Student: How can a small helical binder cover a stretch of beta sheet where greasy side chains lie among histidines and other polar groups? The target is a transposase IS200-like domain-containing protein from Pseudomonadota.

Its sequence is: MTRLARLVVPSLAHHVTQRGNRRERVFFGDDDYEAYIGLLKAYAPKSGTRLIAWCLMPNHVHLLAVPETPDGLRALLGETHRRYTARINARNRWTGHLWGASTLR

The starting minibinder is: SEMIARDRLNFLRVLVELMKEIVQALKNGEDLDAEGILETMKELLEVAKELIKLVKGMKGIDPKILKEMKKNKKELKKLIKEFEKVFAEILSQ

Structure prediction before any mutation:
């Protein structure tokens, strides 16, 4: 913790949309929702990304986040999604990709 | 669950605050991609409409949540119109 956030020009929060592969469901109950949010909260500080808001839908997510670096969002999403995918694949005996392409705005 | 509905309401509340900041930045003459931002604002209004539809379908949800979501959607719509007005004024110069 060697650097303090400074007031910058109101940096636009990034709107991230991430969908399930082939638009398939990625959340199958409230415990999946809670697991995903837990991962986001655990990895946001590690990636240098401030998580502002989220909303989860059965087959996709919307995030509002402010990265400290250009790579912060990629790092947050990579760690969160890798681990969430492992949870879902292990439970269902699936292999391969749970998530499709993300959209950043 | 009620946690999911509250997350959806919070998302709209944060959007309203961010759009207020964006409108103010445009008024202040900041160098913004106004056309791209306007497109994004309109897409987020459609997300707001979808979120309201989803919460309407949920059971056991405090009805105040839906009321507040509709209030915030109305504010988003207002902010989009304000952005358009300011952008049009800039282009007329």
């Amino acid at each position: 913790m060697t650097r303090l956030a400074r007031l910058v020009v109101p940096s636009l929060a990034h709107h991230v949309t991430q969908r399930g592969n082939r638009r398939e469901r990625v959340f199958f109950g409230d415990d999946d929702y809670e697991a995903y949010i837990g991962l986001l909260k655990a990895y946001a500080p590690k990636s240098g990304t401030r998580l502002i808001a989220w909303c989860l839908m059965p087959n996709h997510v919307h995030l509002l986040a402010v990265p400290e670096t250009p790579d912060g969002l990629r790092a947050l999403l990579g760690e969160t999604h890798r681990r969430y995918t492992a949870r879902i694949n292990a439970r269902n005996r699936w292999t391969g990709h749970l998530w499709g392409a993300s959209t950043l705005r | 669950s009620e946690m999911i509905a509250r997350d959806r309401l919070n998302f709209l509340r944060v959007l309203v605050e961010l759009m207020k900041e964006i409108v103010q930045a445009l008024k202040n003459g900041e160098d913004l991609d106004a056309e791209g931002i306007l497109e994004t604002m309109k897409e987020l209004l459609e997300v707001a409409k979808e979120l309201i539809k989803l919460v309407k379908g949920m059971k056991g949800i405090d009805p105040k949540i839906l009321k507040e979501m509709k209030k915030n959607k109305k504010e988003l719509k207002k902010l989009i119109k304000e952005f358009e007005k300011v952008f049009a004024e800039i282009l007329s110069q």

Tutor: It has to bury nonpolar surface while leaving polar groups a partner or access to water. All structures and binding effects here are computed predictions, not laboratory measurements. Each variant is compared with its parent, the best design so far.

Student: What does Leu51 to Ile do? That leucine, in the binder's second helix, touches target Cys55 and Met57.

Tutor: The modelled interface improves greatly, and this becomes the parent. Ile51 keeps both partners, and binder Arg8 gains contact with Cys55. Branching nearer the backbone may fit better, though the contacts hardly explain so large a gain.

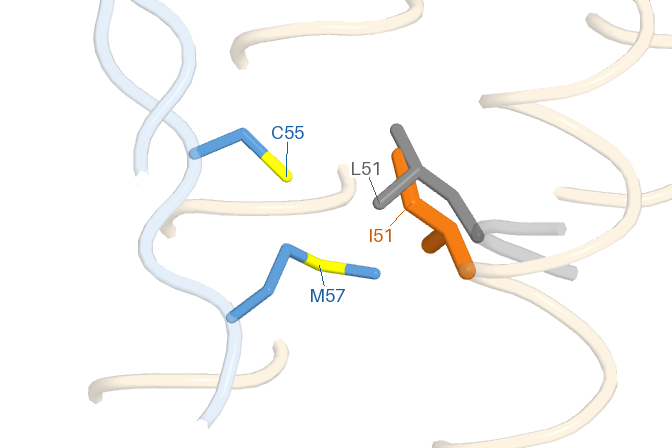
Leu51 to Ile, with the old side chain gray, the new one orange, and target Cys55 and Met57 blue. Here and below, any dashes link polar atoms that lie close in one sampled model; a bond that most other predictions lack is treated as absent in the text.

Student: And Val47 to Asn with Glu50 to Phe? In that same helix, Val47 meets target His62 and Glu50 meets target Met57.

Tutor: The pair ranks far worse. Both contacts persist, while binder Ser1 loses a hydrogen bond to target Asp30. Burying a polar amide may be costly, but neither substitution is tested alone.

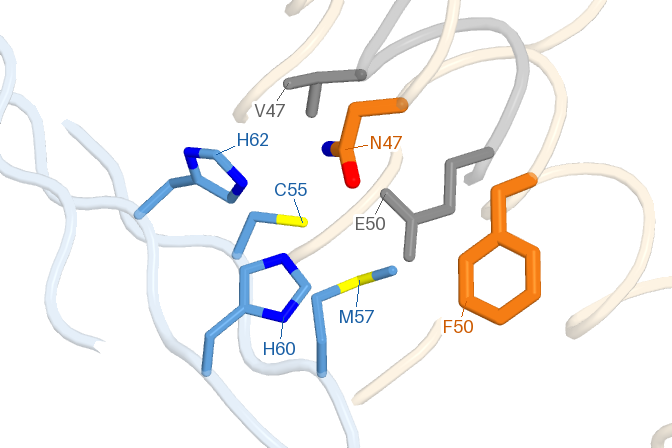
Val47 to Asn and Glu50 to Phe, near target Met57 and His62.

Student: In the first helix, Ile4 rests against target Tyr33. What about Ile4 to Met?

Tutor: It is a poorer predicted binder. Met4 still reaches Tyr33, but binder Met3 loses contact with target Glu34. A more flexible side chain may steady this end of the helix less well.

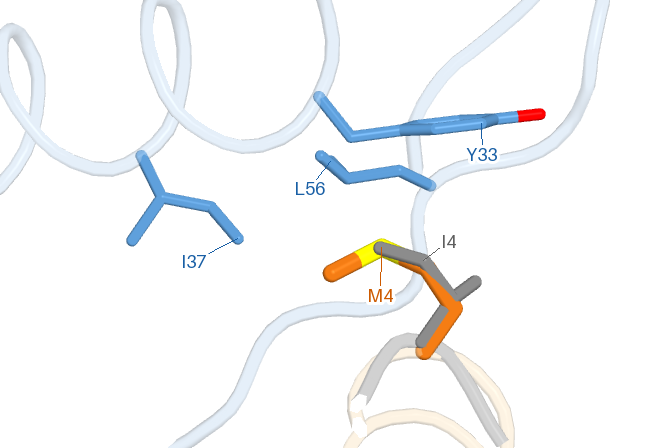
Ile4 to Met, beside target Tyr33, Ile37 and Leu56.

Student: Further along, Phe11 lies against target Ala53, Trp54, Cys55, His62 and Leu64. How does Phe11 to Val fare?

Tutor: It underperforms badly in silico. The binder cannot be placed reliably, so its contacts are unknown. Valine is probably too small to fill the space the ring occupies.

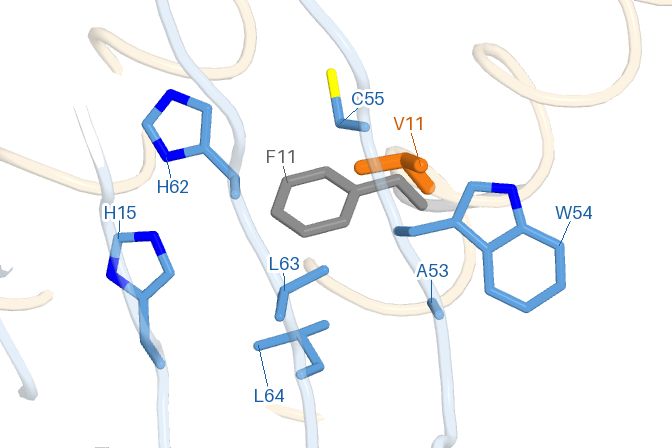
Phe11 to Val, overlaid on the parent's pose, among target Trp54, His62 and Leu64.

Student: What about Ala25 to Phe with Thr40 to Phe? Ala25, in the first helix, has no consistent partner, while Thr40, in the second, touches target Arg105.

Tutor: The modelled interface deteriorates sharply. Phe25 reaches target Val9 and Pro10, and Phe40 meets target His15 and Arg105. Extra contact need not mean better fit, and either ring might crowd the site.

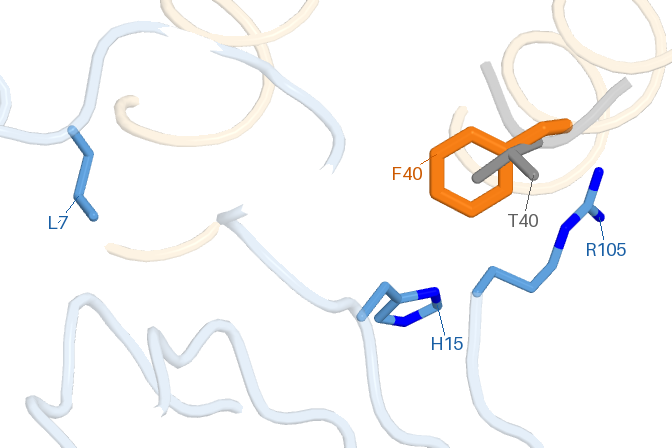
Thr40 to Phe, with target Leu7, His15 and Arg105.

Student: Leu18, in the first helix, contacts target Ala13 and Leu64. What comes of Leu18 to Phe?

Tutor: That variant ranks worse. The ring keeps both partners and adds target Ile52, so lost contact is not the explanation. Its shape may simply suit this spot less well.

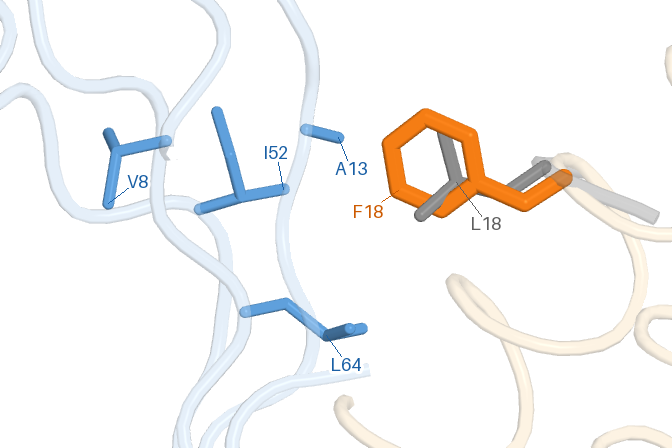
Leu18 to Phe, near target Ala13, Ile52 and Leu64.

Student: And Ile37 to Thr with Leu44 to Ser, in the second helix? Ile37 makes no lasting contact, and Leu44 leans on target His15.

Tutor: Together they underperform in silico. Thr37 also lacks a steady partner, Ser44 only grazes His15, and the binder shifts, bringing its Phe11 against that histidine. Losing leucine's nonpolar cover is a plausible cause, though Thr37 may contribute.

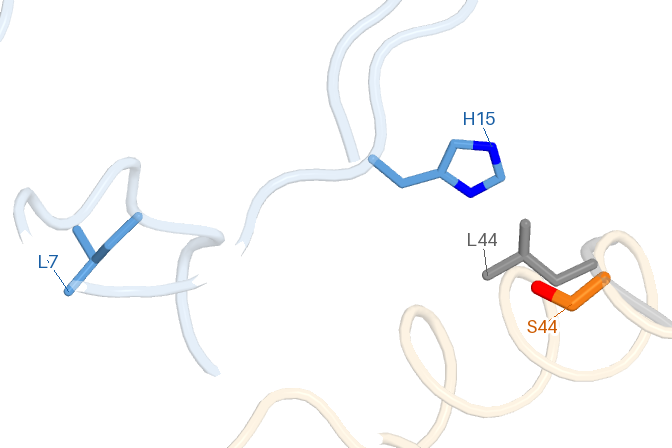
Leu44 to Ser, beside target Leu7 and His15.

Student: Ile22, in the first helix, has no regular contact with the target. What does Ile22 to Ser give?

Tutor: A better predicted binder, which becomes the parent. Ser22 hydrogen bonds to the backbone of target Leu7. Binder Leu18 now touches Leu7 too, and binder Thr40 meets target Ala5. A small polar side chain may let this stretch of the target settle closer.

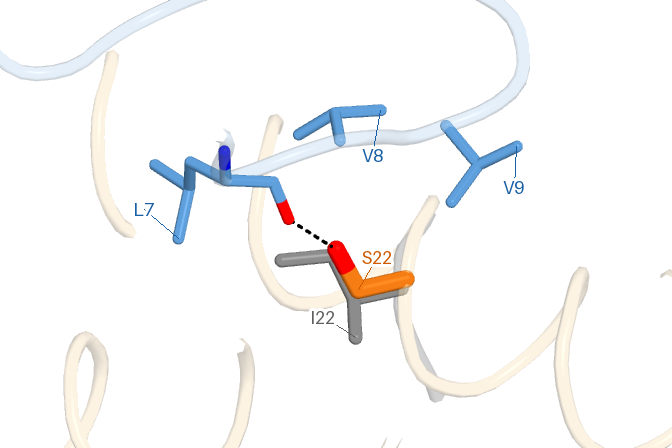
Ile22 to Ser, with target Leu7, Val8 and Val9.

Student: How about Leu15 to Ala with Thr40 to Asp? Leu15, in the first helix, just brushes target Leu7 and Leu64, and Thr40 has that Ala5 contact.

Tutor: The variant outperforms its parent in silico, and both substitutions are carried forward. Ala15 skims Leu64, while Asp40 lies against target His15 and hydrogen bonds to it. Binder Glu43 gains a hydrogen bond to target Thr17, and binder Phe11 reaches target Leu63. The Ser22 hydrogen bond disappears, as do the contacts of binder Leu18 and Leu44 with target Ala13 and Leu7, respectively. The new polar pairings may outweigh those losses, but the credit cannot be divided between the substitutions.

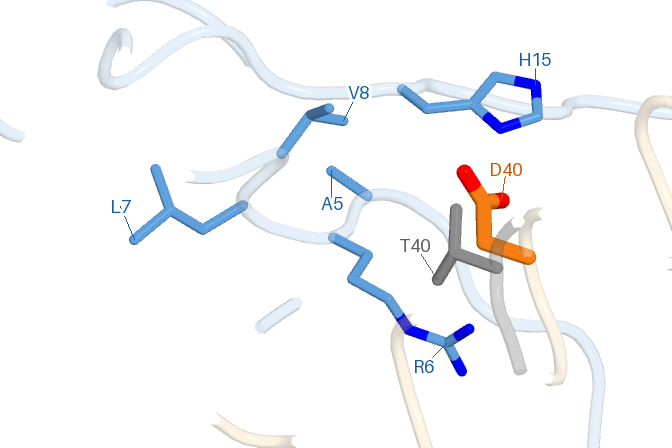
Thr40 to Asp, near target Ala5, Arg6 and His15.

Student: With binder Ile4 still against target Tyr33, what does Ile4 to Leu do?

Tutor: It ranks worse. Leu4 keeps Tyr33, and despite new contacts elsewhere, binder Phe11 loses target Leu63. Since methionine also falls short, isoleucine's branching near the backbone may matter here.

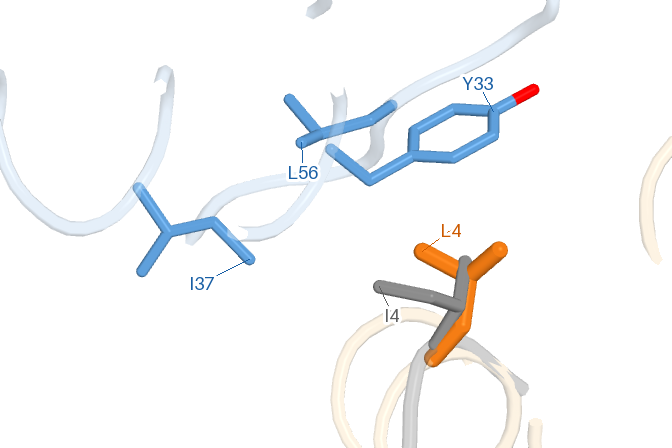
Ile4 to Leu, beside target Tyr33, Ile37 and Leu56.

Student: Val14, in the first helix, sits on target Ala53 and Leu64. What about Val14 to Asn?

Tutor: The ranking is essentially unchanged, so the parent stays. Asn14 touches target Ile52 and Ala53, and gains elsewhere include a salt bridge from binder Glu43 to target Arg105. The position may tolerate an amide, or those gains may offset a cost.

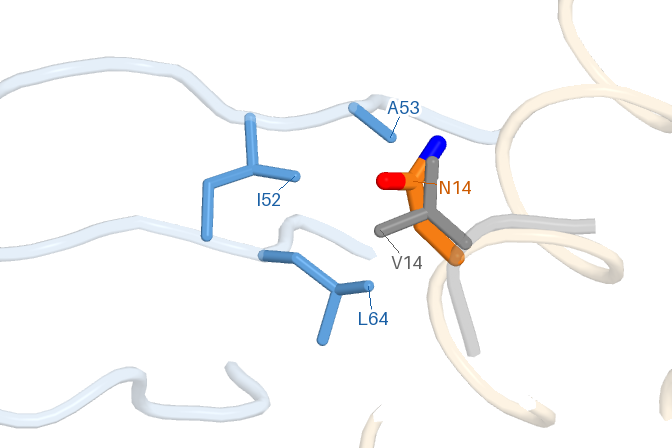
Val14 to Asn, with target Ile52, Ala53 and Leu64.

Student: What happens with Phe11 to Met plus Glu50 to Val? The ring contacts target Ala53 through Cys55 and His62 through Leu64, and Glu50 touches target Met57.

Tutor: This is a far poorer predicted binder. No trustworthy arrangement of the complex emerges. Losing the ring is a likely cause, given the result with Val11, although Val50 could add to the damage.

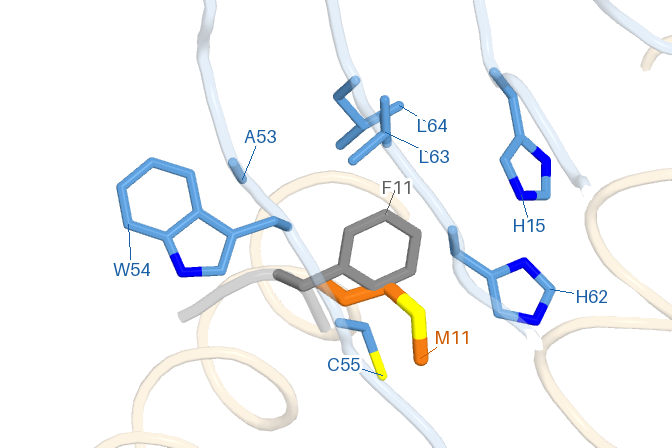
Phe11 to Met, overlaid on the parent's pose, among target Trp54, His62 and Leu64.

Student: And Phe11 to Met with Glu43 to Asp? Besides the ring's contacts, that involves Glu43, in the second helix, which touches target His15 and hydrogen bonds to target Thr17.

Tutor: The modelled interface deteriorates greatly. Met11 reaches the same residues as the ring, while Asp43 has no stable partner. Methionine may lack the necessary flat bulk, and aspartate may be too short, but their effects cannot be separated.

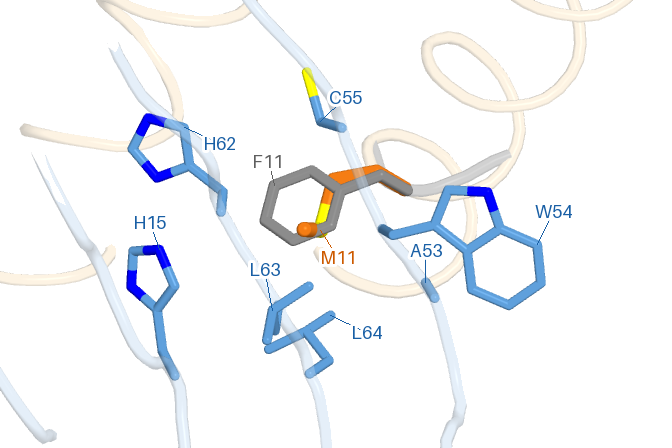
Phe11 to Met, with target Trp54, Cys55, His62 and Leu64.

Student: Leu32 lies in a binder loop, without persistent target contact. What does Leu32 to Val do?

Tutor: It ranks about level, and the parent is kept. Val32 finds no steady partner either. The binder shifts, and its Glu39 and Glu43 form salt bridges with target Arg105, apparently without net benefit.

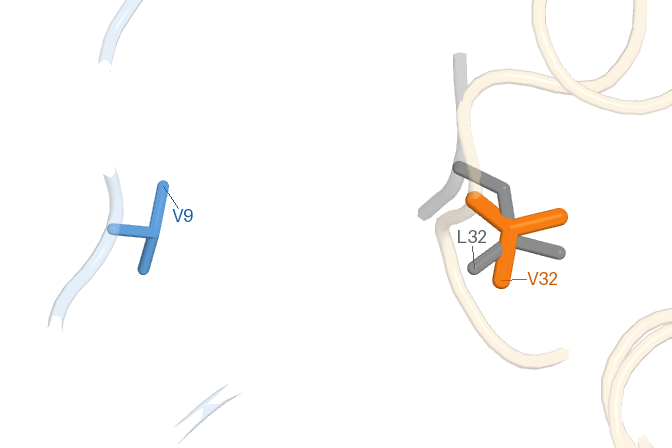
Leu32 to Val, shown with target Val9.

Student: How about Ser22 to Phe with Asp40 to Pro? Ser22 now lightly brushes target Val8, Val9 and Pro10, and Asp40 hydrogen bonds to target His15.

Tutor: That variant underperforms heavily in silico. The pose moves, Phe22 has no consistent contact, and Pro40 meets target Arg105. The hydrogen bonds to target His15 and Thr17 both vanish. Proline cannot replace a carboxylate and may distort the helix, though Phe22 may share the blame.

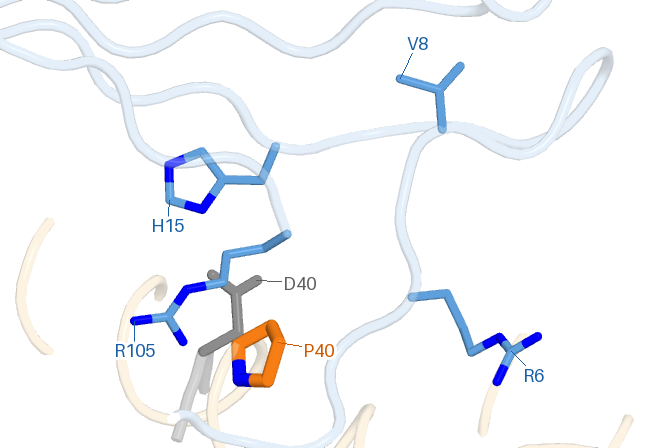
Asp40 to Pro, near target Arg6, His15 and Arg105.

Student: Arg8, in the first helix, touches target Cys55 and hydrogen bonds to target Tyr33 and the backbone of target Leu56. What about Arg8 to Ile?

Tutor: It ranks far worse. Ile8 retains only Cys55, and binder Asp40 and Glu43 also lose their hydrogen bonds. Arginine's long reach and hydrogen bond donors probably help position the whole binder.

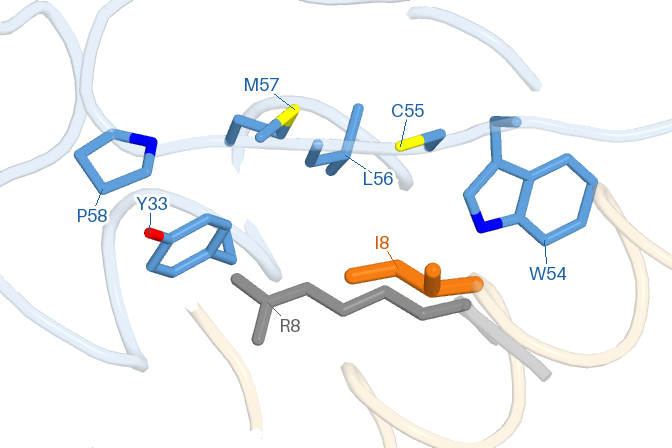
Arg8 to Ile, with target Tyr33, Cys55 and Leu56.

Student: Which design ranks best overall?

Tutor: The one combining Leu51 to Ile, Ile22 to Ser, Leu15 to Ala and Thr40 to Asp. It is a far better predicted binder than the start, with a confidently modelled interface.

Its sequence is: SEMIARDRLNFLRVAVELMKESVQALKNGEDLDAEGILEDMKELLEVAKEIIKLVKGMKGIDPKILKEMKKNKKELKKLIKEFEKVFAEILSQ

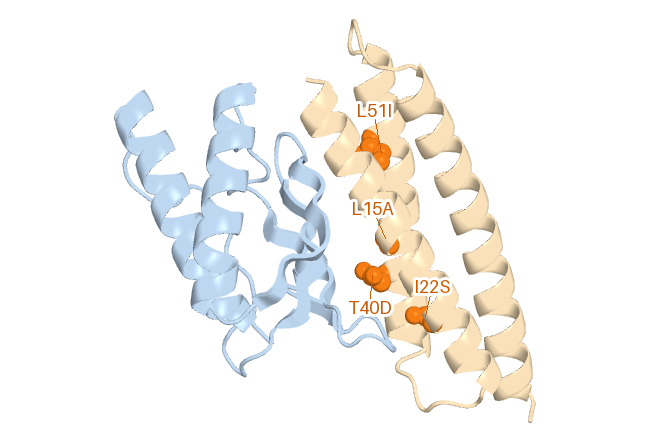
The final complex, with the target pale blue, the binder pale orange, and side chains that differ from the start as orange spheres.

Student: So what does this target want from a binder?

Tutor: On the first helix, the predictions favor an aromatic Phe11 against the target's strands, Arg8 hydrogen bonding to target Tyr33 and the Leu56 backbone, and Ile4 beside Tyr33. Binder Asp7 also bonds to target Trp54, though no variant tests it. On the second helix, they favor Ile51 against target Met57. Paired substitutions suggest, less certainly, acidic Asp40 and Glu43 facing target His15 and Thr17, with nonpolar Leu44 and Val47 covering target His15 and His62.

Small side chains appear to suit binder positions 15 and 22, while positions 14 and 32 tolerate the substitutions tried. The predictions argue against removing the Phe11 ring or Arg8's polar tip, and against adding bulk merely to gain contact: every variant that introduces a phenylalanine ranks worse.